Antibody variants against arsenate reductase

The target is arsenate reductase: MIKMYGIKNCDTIKKAQKFLINHQVDFEFIDFRDNPIDKTKLQTFVDKLTWEKLINKRSITYRNLNDEEKDNITLELVLKNPTLIKRPVLVTNNDIMVGFSEKSYLELC

The starting antibody Fv, numbered sequentially along each chain: VH: QVQLQESGPGLVKPSETLSLTCTVSGFSVSSYYWHWVRQAPGKGLEWLGVISRNGLSEYNTPFTSRLTISVDTSKNQFSLKLSSVTAADTAVYYCARRDKSPLDHWGQGTLVTVSS VL: EIVLTQSPDFQSVTPKEKVTITCRASQSVYYFLHWYQQKPDQSPKLLIKHISTLASGIPSRFSGSGSGTDFTLTINSLEAEDAATYYCQQHYHYPNTFGQGTKLEIK

A model of the two together, with the target as the first chain:
């Protein structure tokens, strides 16, 4: 089962869901706020993607970090502030992907 | 034997609501995506909208404020309501099943005339 | 919205000739392009799915080709029963638009 992680009511999440539904790709949506990501799951994302790919530096949450926090992103910081995570995070059997791109999502069709 | 059959009034007055039902035999309405398509006399096919098996609807842009597509699982039917009709809404209305991507089964169509 | 433009709008054709109908999309629809046949006073019927796969029961004289934005429906030896209007449709994006149609008549 494909799992899509993110924050509900985000425009990018809506676009990703609409694309998958149009192409009859089944998925489970997991809202980070309702179902907080655990340390093990987050470590798996970081190991696959790195912090550079995973962290949304354009988020208000990121902009509100001090310089030391920005220089030293930790699991604990991100667990407490899940809006730091780029959305969606899409977990398939073969891959972990961040952000929405129709080209990358076509491979799921 | 799989069949789709449109039903509803053939004549609707301007400004009223056009209401049609598609009765599905041989398949569960819950298992597929269901489309409405219309064809004005002498004109081409116009896609109206779809309801997914997840219960989500998408409508063609000119119809987003006037069109509702819904499902009744207890009767194995899906339906169309188009409000505030004018003579421009006179058409043959088709229901259709989507199998993954193509529309592989079509109803026979029903003519709806909008006239005083 | 993705616009599909068919060509020609109308063609009068001699039996046994080869007929070619084109469909051009305003942006790529990848392989989500289908063809339908509609005979007078009948419902549309699926003819070809995913560019080139014949639907069940469709004669082998029909074929489809193309990719991306440019697609072609070919009837290799026209039969009288092929007099109909042909539509392309894309399912890449909502709304799932149709081409304007191509009407074939027999001379």
């Amino acid at each position: 089962m494909i799992k899509m992680y993110g924050i509900k009511n985000c425009d990018t999440i809506k676009k990703a869901q609409k694309f998958l539904i149009n192409h009859q790709v089944d998925f489970e949506f997991i809202d980070f706020r309702d179902n907080p990501i655990d340390k093990t799951k987050l470590q798996t994302f970081v190991d696959k993607l790195t912090w550079e790919k995973l962290i949304n530096k354009r988020s208000i949450t990121y902009r509100n970090l001090n310089d030391e926090e920005k220089d030293n992103i930790t699991l604990e910081l991100v667990l407490k502030n899940p809006t730091l995570i780029k959305r969606p995070v899409l977990v398939t059997n073969n891959d972990i992907m961040v952000g929405f791109s129709e080209k990358s999502y076509l491979e799921l069709c | 034997q799989v069949q789709l059959q449109e039903s509803g009034p053939g004549l609707v007055k301007p400004s009223e609501t056009l209401s049609l039902t598609c009765t599905v035999s041989g398949f569960s309405v819950s298992s597929y995506y269901w489309h409405w398509v219309r064809q004005a006399p002498g004109k081409g096919l116009e896609w109206l909208g779809v309801i997914s098996r997840n219960g989500l609807s998408e409508y063609n842009t000119p119809f987003t404020s006037r069109l509702t597509i819904s499902v009744d699982t207890s009767k194995n039917q899906f339906s169309l309501k188009l409000s505030s009709v004018t003579a421009a809404d006179t058409a043959v209305y088709y229901c259709a099943r989507r199998d993954k991507s193509p529309l592989d089964h079509w109803g026979q169509g029903t003519l709806v005339t909008v006239s005083s | 919205e993705i616009v599909l433009t068919q060509s020609p709008d109308f063609q009068s054709v001699t039996p046994k000739e080869k007929v070619t109908i084109t469909c051009r999309a305003s942006q790529s629809v990848y392989y989500f392009l289908h063809w339908y046949q509609q005979k007078p006073d009948q419902s549309p019927k699926l003819l070809i799915k995913h560019i080139s796969t014949l639907a069940s029961g469709i004669p082998s004289r029909f074929s489809g080709s193309g990719s991306g934005t440019d697609f072609t429906l070919t009837i290799n030896s026209l039969e009288a029963e092929d007099a109909a209007t042909y539509y392309c449709q894309q399912h890449y994006h909502y709304p799932n638009t149709f081409g304007q149609g191509t009407k074939l008549e027999i001379k």

All structures and effects on binding described here are computed predictions, not measurements.

Q: The first trial is light-chain Tyr92→Asn. The tyrosine lies against target Phe19 and Leu106, hydrogen-bonds to Glu102, and bonds through its backbone to Asn22 and His23. Does the mutation improve predicted binding?

A: No, it is a large regression, and the starting design remains the incumbent, the best so far. The variant cannot be placed reliably on the target. Asparagine is probably too short and polar to cover the surface that the ring covers.

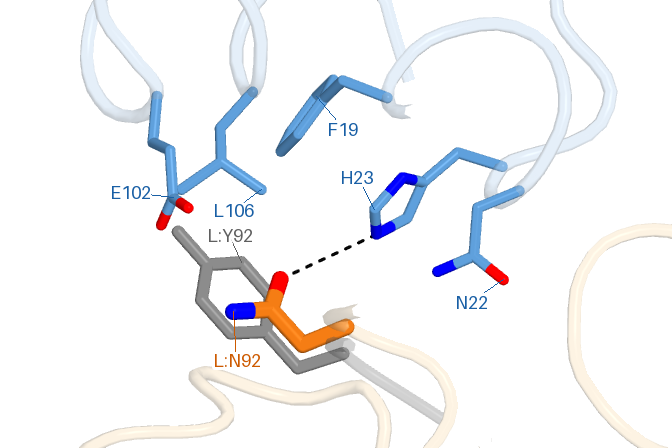
Light-chain Tyr92→Asn, with the old side chain gray, the new one orange, and target Phe19, Asn22, His23, Glu102 and Leu106 blue. Dashes in these pictures mark polar contacts in a single prediction; some don't hold up in repeat predictions, and the text doesn't count them.

Q: Heavy-chain Leu56→Asp comes with light-chain Phe32→His. The leucine touches target Ile21, and the phenylalanine meets target His23, Leu106 and Cys109. Would the modelled complex be more or less stable?

A: Far less stable, so the incumbent stays. No dependable binding arrangement emerges. Both mutations put polar groups at largely hydrophobic contacts, a plausible cause, though their effects cannot be separated.

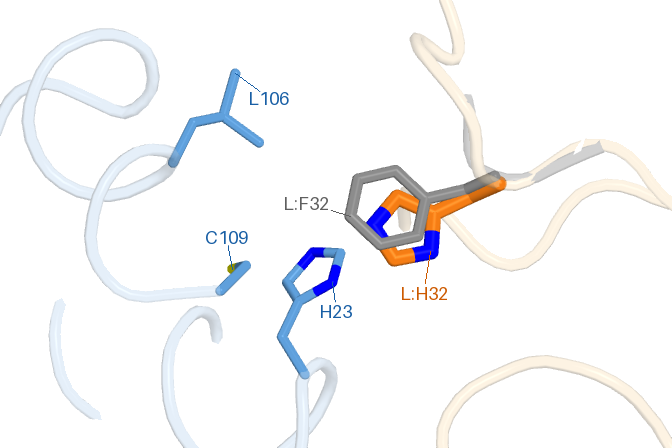
Light-chain Phe32→His, overlaid on the earlier design's pose, with target His23, Leu106 and Cys109.

Q: Light-chain Tyr94→Leu replaces a ring resting against target Lys18 and Asn22. Is it predicted to be affinity-enhancing, affinity-reducing or affinity-neutral?

A: Affinity-enhancing in the prediction, and Leu94 joins the incumbent. It touches the same residues, while heavy-chain contacts rearrange: Tyr33 trades its hydrogen bond to the target Ile21 backbone for one to target Asp26, Arg53 settles against that aspartate, and Leu56 reaches target Phe27. Heavy-chain Glu58 loses its salt bridge to target Lys18, and heavy-chain Lys100 its backbone bond to target Gln24. The smaller side chain may let the whole antibody seat better.

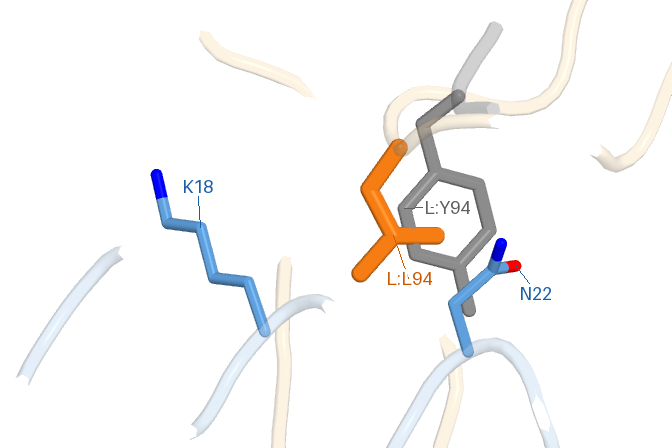
Light-chain Tyr94→Leu beside target Lys18 and Asn22.

Q: Heavy-chain Val50→Tyr enlarges a residue that only grazes target Ile21. Does this variant represent an improvement in predicted binding?

A: No, a regression, and Val50 stays. The tyrosine meets target Gln24 and the antibody shifts. Heavy-chain Tyr33 and Asn54 gain hydrogen bonds to the target backbone at Asp26 and Phe27, respectively, but Tyr33 comes away from target Ile21 and Gln24, and heavy-chain Leu56 also leaves Ile21. The added bulk seems to displace useful packing.

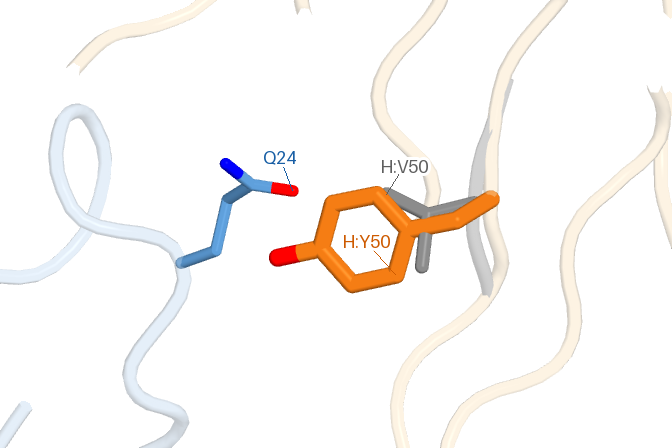
Heavy-chain Val50→Tyr near target Gln24, with the old binder overlaid on the new pose.

Q: Heavy-chain Glu58 lies against target Lys18 and Ile21. With Glu58→Leu, would the modelled complex be more or less stable?

A: About equally stable, so the incumbent keeps Glu58. Leucine preserves those contacts and adds target Asn22. Heavy-chain Lys100 regains its backbone bond to target Gln24, while light-chain Asn96 loses a hydrogen bond to target Asn22. The negative charge appears dispensable here, perhaps because the incumbent already lacks the salt bridge.

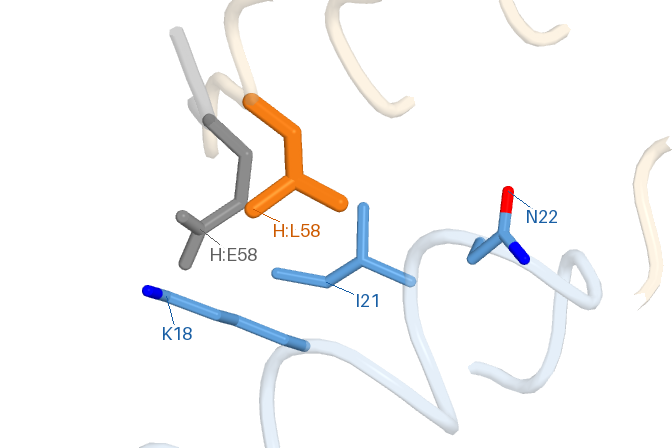
Heavy-chain Glu58→Leu with target Lys18, Ile21 and Asn22.

Q: Heavy-chain Arg53→Tyr is paired with light-chain Phe32→Gly. The arginine leans on target Asp26 in a salt bridge, and the phenylalanine covers target His23 and Leu106. Does the pair enhance, reduce or preserve predicted affinity?

A: It sharply reduces predicted affinity and is dropped. The variant has no trustworthy docked structure. Losing the charge pair, stripping away the phenyl ring, or both could be responsible.

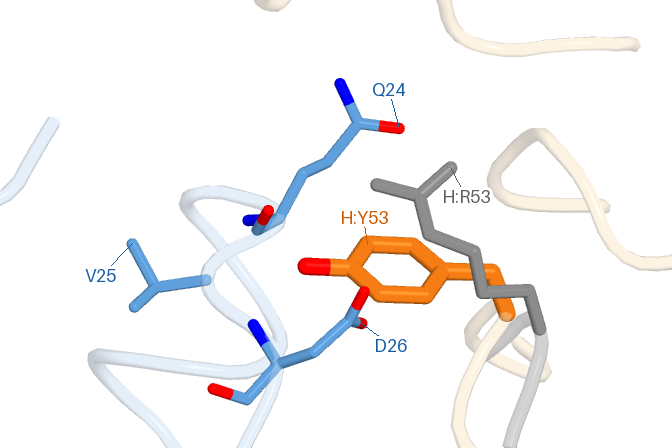
Heavy-chain Arg53→Tyr, overlaid on the earlier design's pose, with target Gln24, Val25 and Asp26.

Q: Light-chain Phe32→Arg, made alone, replaces that same ring against target His23 and Leu106. Is this an improvement in predicted binding?

A: No, a large regression, and Phe32 stays. The antibody's position is too uncertain to assign new contacts. A flexible, charged side chain is probably a poor substitute for a flat, nonpolar face beside the target's leucine.

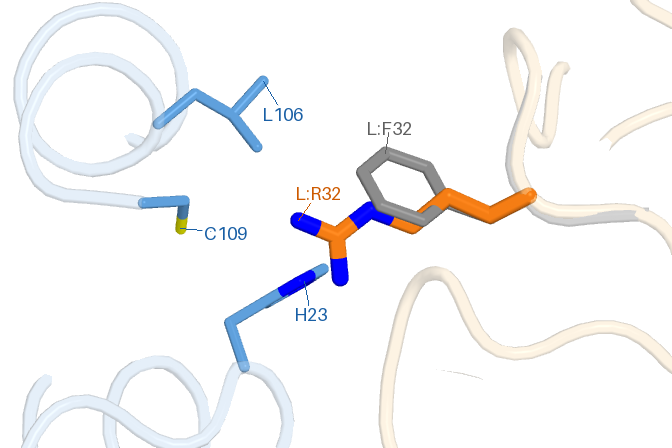
Light-chain Phe32→Arg, overlaid on the earlier design's pose, with target His23, Leu106 and Cys109.

Q: This trial combines heavy-chain Tyr33→His and Asp99→Ser. The tyrosine touches target Ile21 and Gln24 and hydrogen-bonds to Asp26, while heavy-chain Asp99 just brushes target Gln24. Would the modelled complex gain or lose stability?

A: It is about equally stable, and neither mutation is kept. His33 still touches target Gln24 and bonds to the Ile21 backbone, and the backbone of heavy-chain Ser99 bonds to target Gln24. Heavy-chain Arg53 loses packing against target Asp26 but bonds to the Gln24 backbone, while heavy-chain Asn54 bonds to target Asp26. These exchanges may roughly cancel.

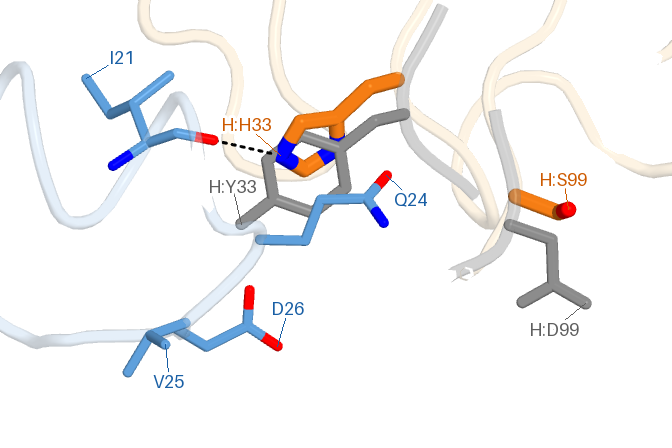
Heavy-chain Tyr33→His and Asp99→Ser with target Ile21, Gln24, Val25 and Asp26.

Q: Heavy-chain Leu56→Ile alters a side chain nestled against target Ile21 and Phe27. Is the expected effect affinity-enhancing, affinity-reducing or affinity-neutral?

A: It is predicted to be affinity-reducing, and Leu56 stays. Isoleucine touches the same residues, so the contacts do not explain the loss. Branching closer to the backbone may fit less comfortably.

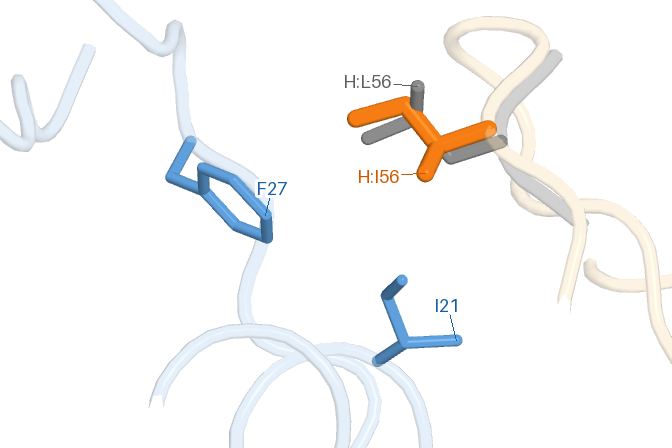
Heavy-chain Leu56→Ile beside target Ile21 and Phe27.

Q: Heavy-chain Tyr33→Lys exchanges the residue that touches target Ile21 and Gln24 and hydrogen-bonds to Asp26. Does predicted binding improve?

A: No, it regresses greatly, and the incumbent stands. No convincing complex is found. Although lysine could in principle pair with the target's aspartate, the position seems to need a ring, which fits the tolerance of histidine in the earlier paired trial.

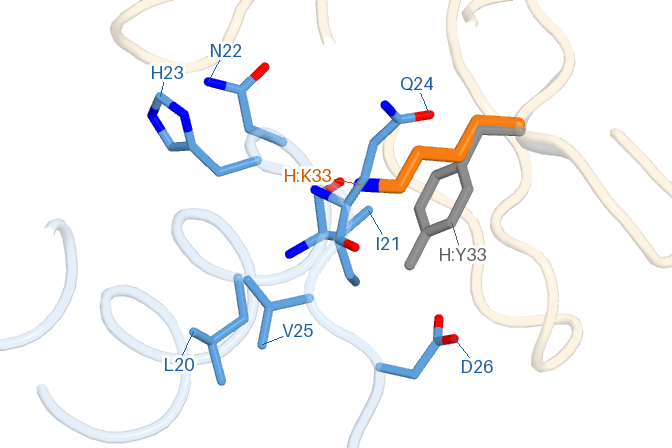
Heavy-chain Tyr33→Lys, overlaid on the earlier design's pose, with target residues Leu20 through Asp26.

Q: Light-chain His91 hydrogen-bonds through its backbone to target Asn22. If His91→Thr goes into the binder, is the modelled complex more or less stable?

A: More stable, and Thr91 is carried forward with Leu94. The backbone bond persists, and heavy-chain Arg98 gains a hydrogen bond to target Asn22. The benefit may be indirect, with the smaller threonine giving neighbouring residues room to adjust.

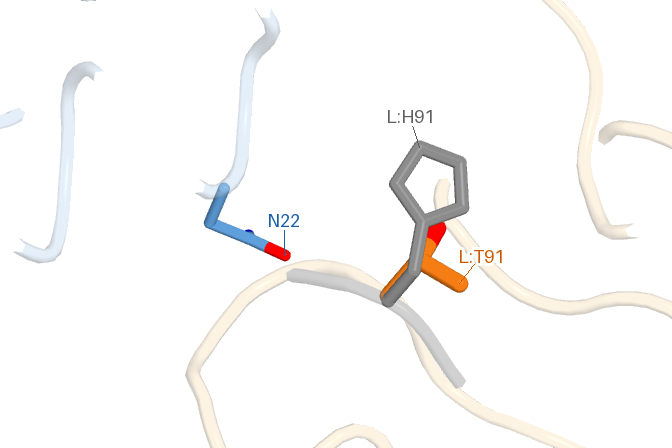
Light-chain His91→Thr beside target Asn22.

Q: Light-chain Tyr92→Asn is now made in this incumbent. The tyrosine touches target Phe19, Glu102 and Leu106, hydrogen-bonds to Glu102, and bonds through its backbone to Asn22 and His23. Is the mutation predicted to enhance, reduce or preserve affinity?

A: Predicted affinity falls steeply, and Tyr92 stays. Asparagine retains only the backbone bond to target Asn22. This suggests that the large side chain both supplies contacts and helps hold its loop against the target.

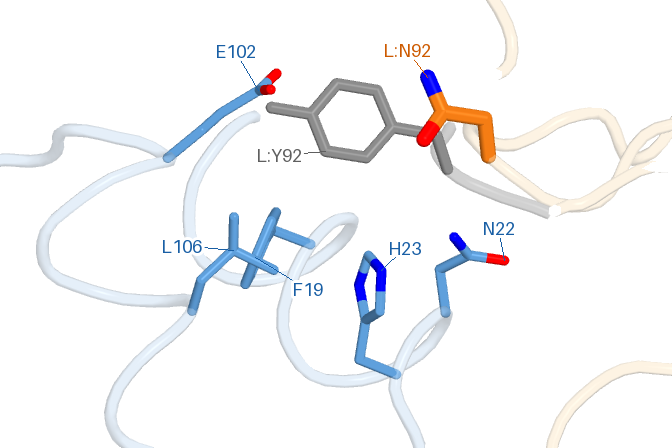
Light-chain Tyr92→Asn with target Phe19, Asn22, His23, Glu102 and Leu106.

Q: Heavy-chain Arg53→Gly accompanies light-chain Phe32→Tyr. The arginine forms a salt bridge with target Asp26, and the phenylalanine sits against target His23 and Leu106. Is the variant an improvement in computed binding?

A: No, a regression, and both mutations are dropped. Gly53 makes no lasting contact. Tyr32 keeps target His23 but loses Leu106, as light-chain Tyr92 also does. The missing salt bridge may matter, as may a hydroxyl beside a hydrophobic patch, but the trial isolates neither.

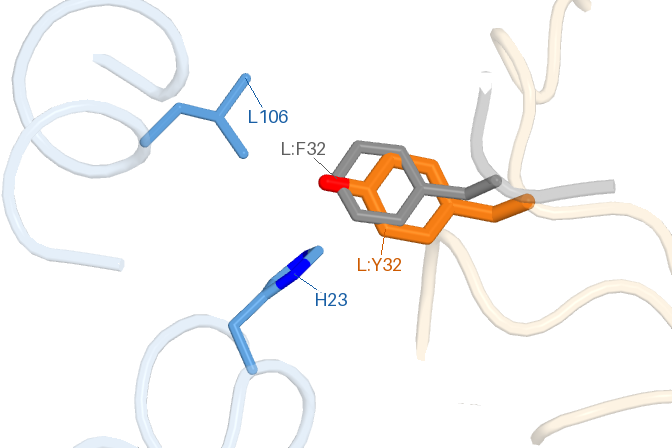
Light-chain Phe32→Tyr beside target His23 and Leu106.

Q: Heavy-chain Asn54→Val comes with light-chain Tyr92→Val. The asparagine skims target Met1, Asp26 and Phe27, while the tyrosine engages target Phe19, Asn22, His23, Glu102 and Leu106. Would the modelled complex be more or less stable?

A: Less stable, leaving the incumbent unchanged. Val54 remains peripheral, and heavy-chain Arg53 gains a bond to the target Gln24 backbone. Light-chain Val92 keeps the backbone bonds to target Asn22 and His23 but none of the side-chain contacts. That loss is a likely cause, although Val54 may contribute.

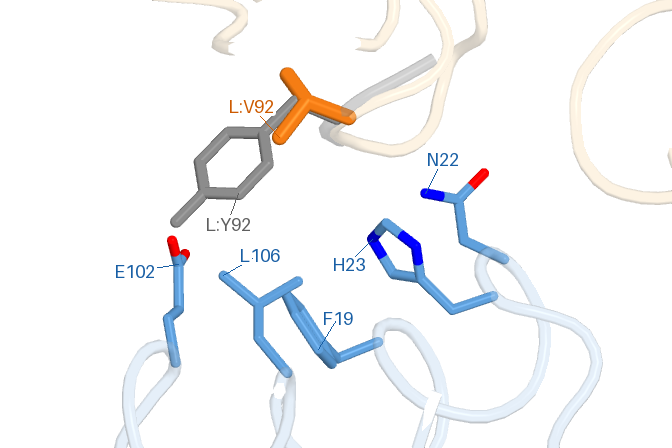
Light-chain Tyr92→Val with target Phe19, Asn22, His23, Glu102 and Leu106.

Q: Heavy-chain Ser57→Thr and Arg98→Ser are made together. The serine has no persistent target contact, while the arginine hydrogen-bonds to the backbone and side chain of target Asn22 and touches Gln24. Is the pair predicted to be affinity-enhancing, affinity-reducing or affinity-neutral?

A: Affinity-enhancing, as computed, and both enter the incumbent. Thr57 likewise makes no lasting contact, whereas Ser98 hydrogen-bonds to target Gln24, as does the backbone of heavy-chain Ser101. Light-chain Tyr30 gains contact with target Leu106, though light-chain Tyr92 loses packing against target Phe19 and Glu102. A small residue may let the heavy-chain loop close around the glutamine, but neither mutation can be credited alone.

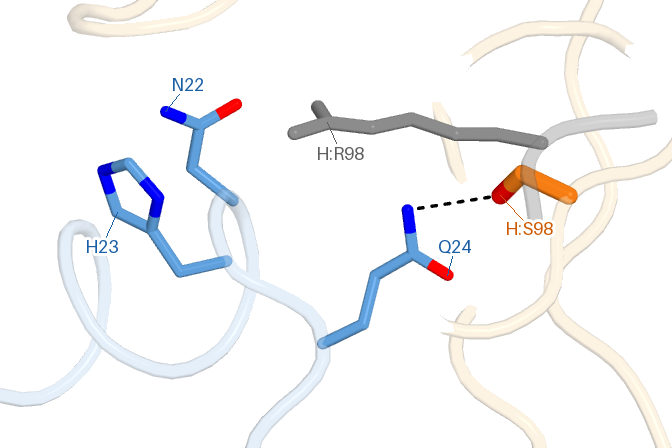
Heavy-chain Arg98→Ser with target Asn22, His23 and Gln24.

Q: Heavy-chain Tyr33→His is combined with light-chain Tyr92→Met. The former tyrosine contacts target Ile21, Gln24 and Asp26, and the latter target Asn22, His23, Glu102 and Leu106. Does predicted binding improve?

A: No, it regresses, and both tyrosines stay. His33 touches only target Gln24. Light-chain Met92 keeps the backbone bonds and lies against target Glu102 and Leu106, without the hydrogen bond to Glu102. Heavy-chain Arg53 and Asn54 gain bonds to the target's Gln24 backbone and Asp26, respectively, but heavy-chain Asp99 and Ser101 lose their backbone bonds to target Gln24. The losses probably outweigh the gains, and either mutation could be responsible.

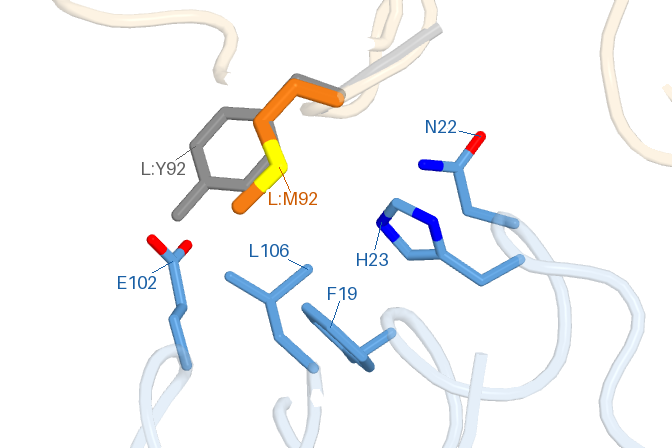
Light-chain Tyr92→Met with target Phe19, Asn22, His23, Glu102 and Leu106.

The best design overall carries light-chain Tyr94→Leu and His91→Thr with heavy-chain Ser57→Thr and Arg98→Ser. It is predicted to bind far better than the start, through a confidently modelled interface.

Its sequence: VH: QVQLQESGPGLVKPSETLSLTCTVSGFSVSSYYWHWVRQAPGKGLEWLGVISRNGLTEYNTPFTSRLTISVDTSKNQFSLKLSSVTAADTAVYYCARSDKSPLDHWGQGTLVTVSS VL: EIVLTQSPDFQSVTPKEKVTITCRASQSVYYFLHWYQQKPDQSPKLLIKHISTLASGIPSRFSGSGSGTDFTLTINSLEAEDAATYYCQQTYHLPNTFGQGTKLEIK

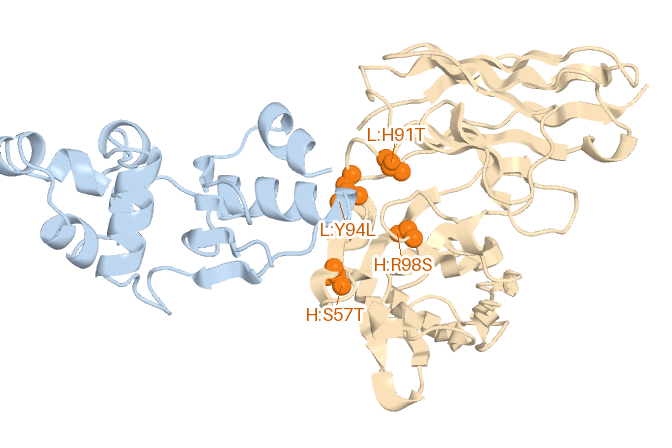
The whole final complex, with the target pale blue, the binder pale orange, and side chains that differ from the start as orange spheres.

Against this target, the predictions favor aromatic side chains at light-chain 32 and 92: phenylalanine against target His23, Leu106 and Cys109, and tyrosine reaching target Leu106 and Glu102. They also favor a ring at heavy-chain 33, beside target Ile21 and Gln24, and leucine at heavy-chain 56, against target Ile21 and Phe27. Heavy-chain Arg53 supplies a salt bridge to target Asp26 that seems worth keeping, though it is never changed alone. Heavy-chain 58 accepts glutamate or leucine.

Around target Asn22 and Gln24, the predictions favor smaller side chains and backbone hydrogen bonds. Light-chain Thr91 and Leu94 suit the asparagine, while heavy-chain Ser98, tested only alongside Thr57, joins the backbone of heavy-chain residues 99 to 101 in holding the glutamine. They disfavor a bulky ring at heavy-chain 50, isoleucine at heavy-chain 56, short side chains at light-chain 92, and flexible positive residues in place of the rings at heavy-chain 33 and light-chain 32.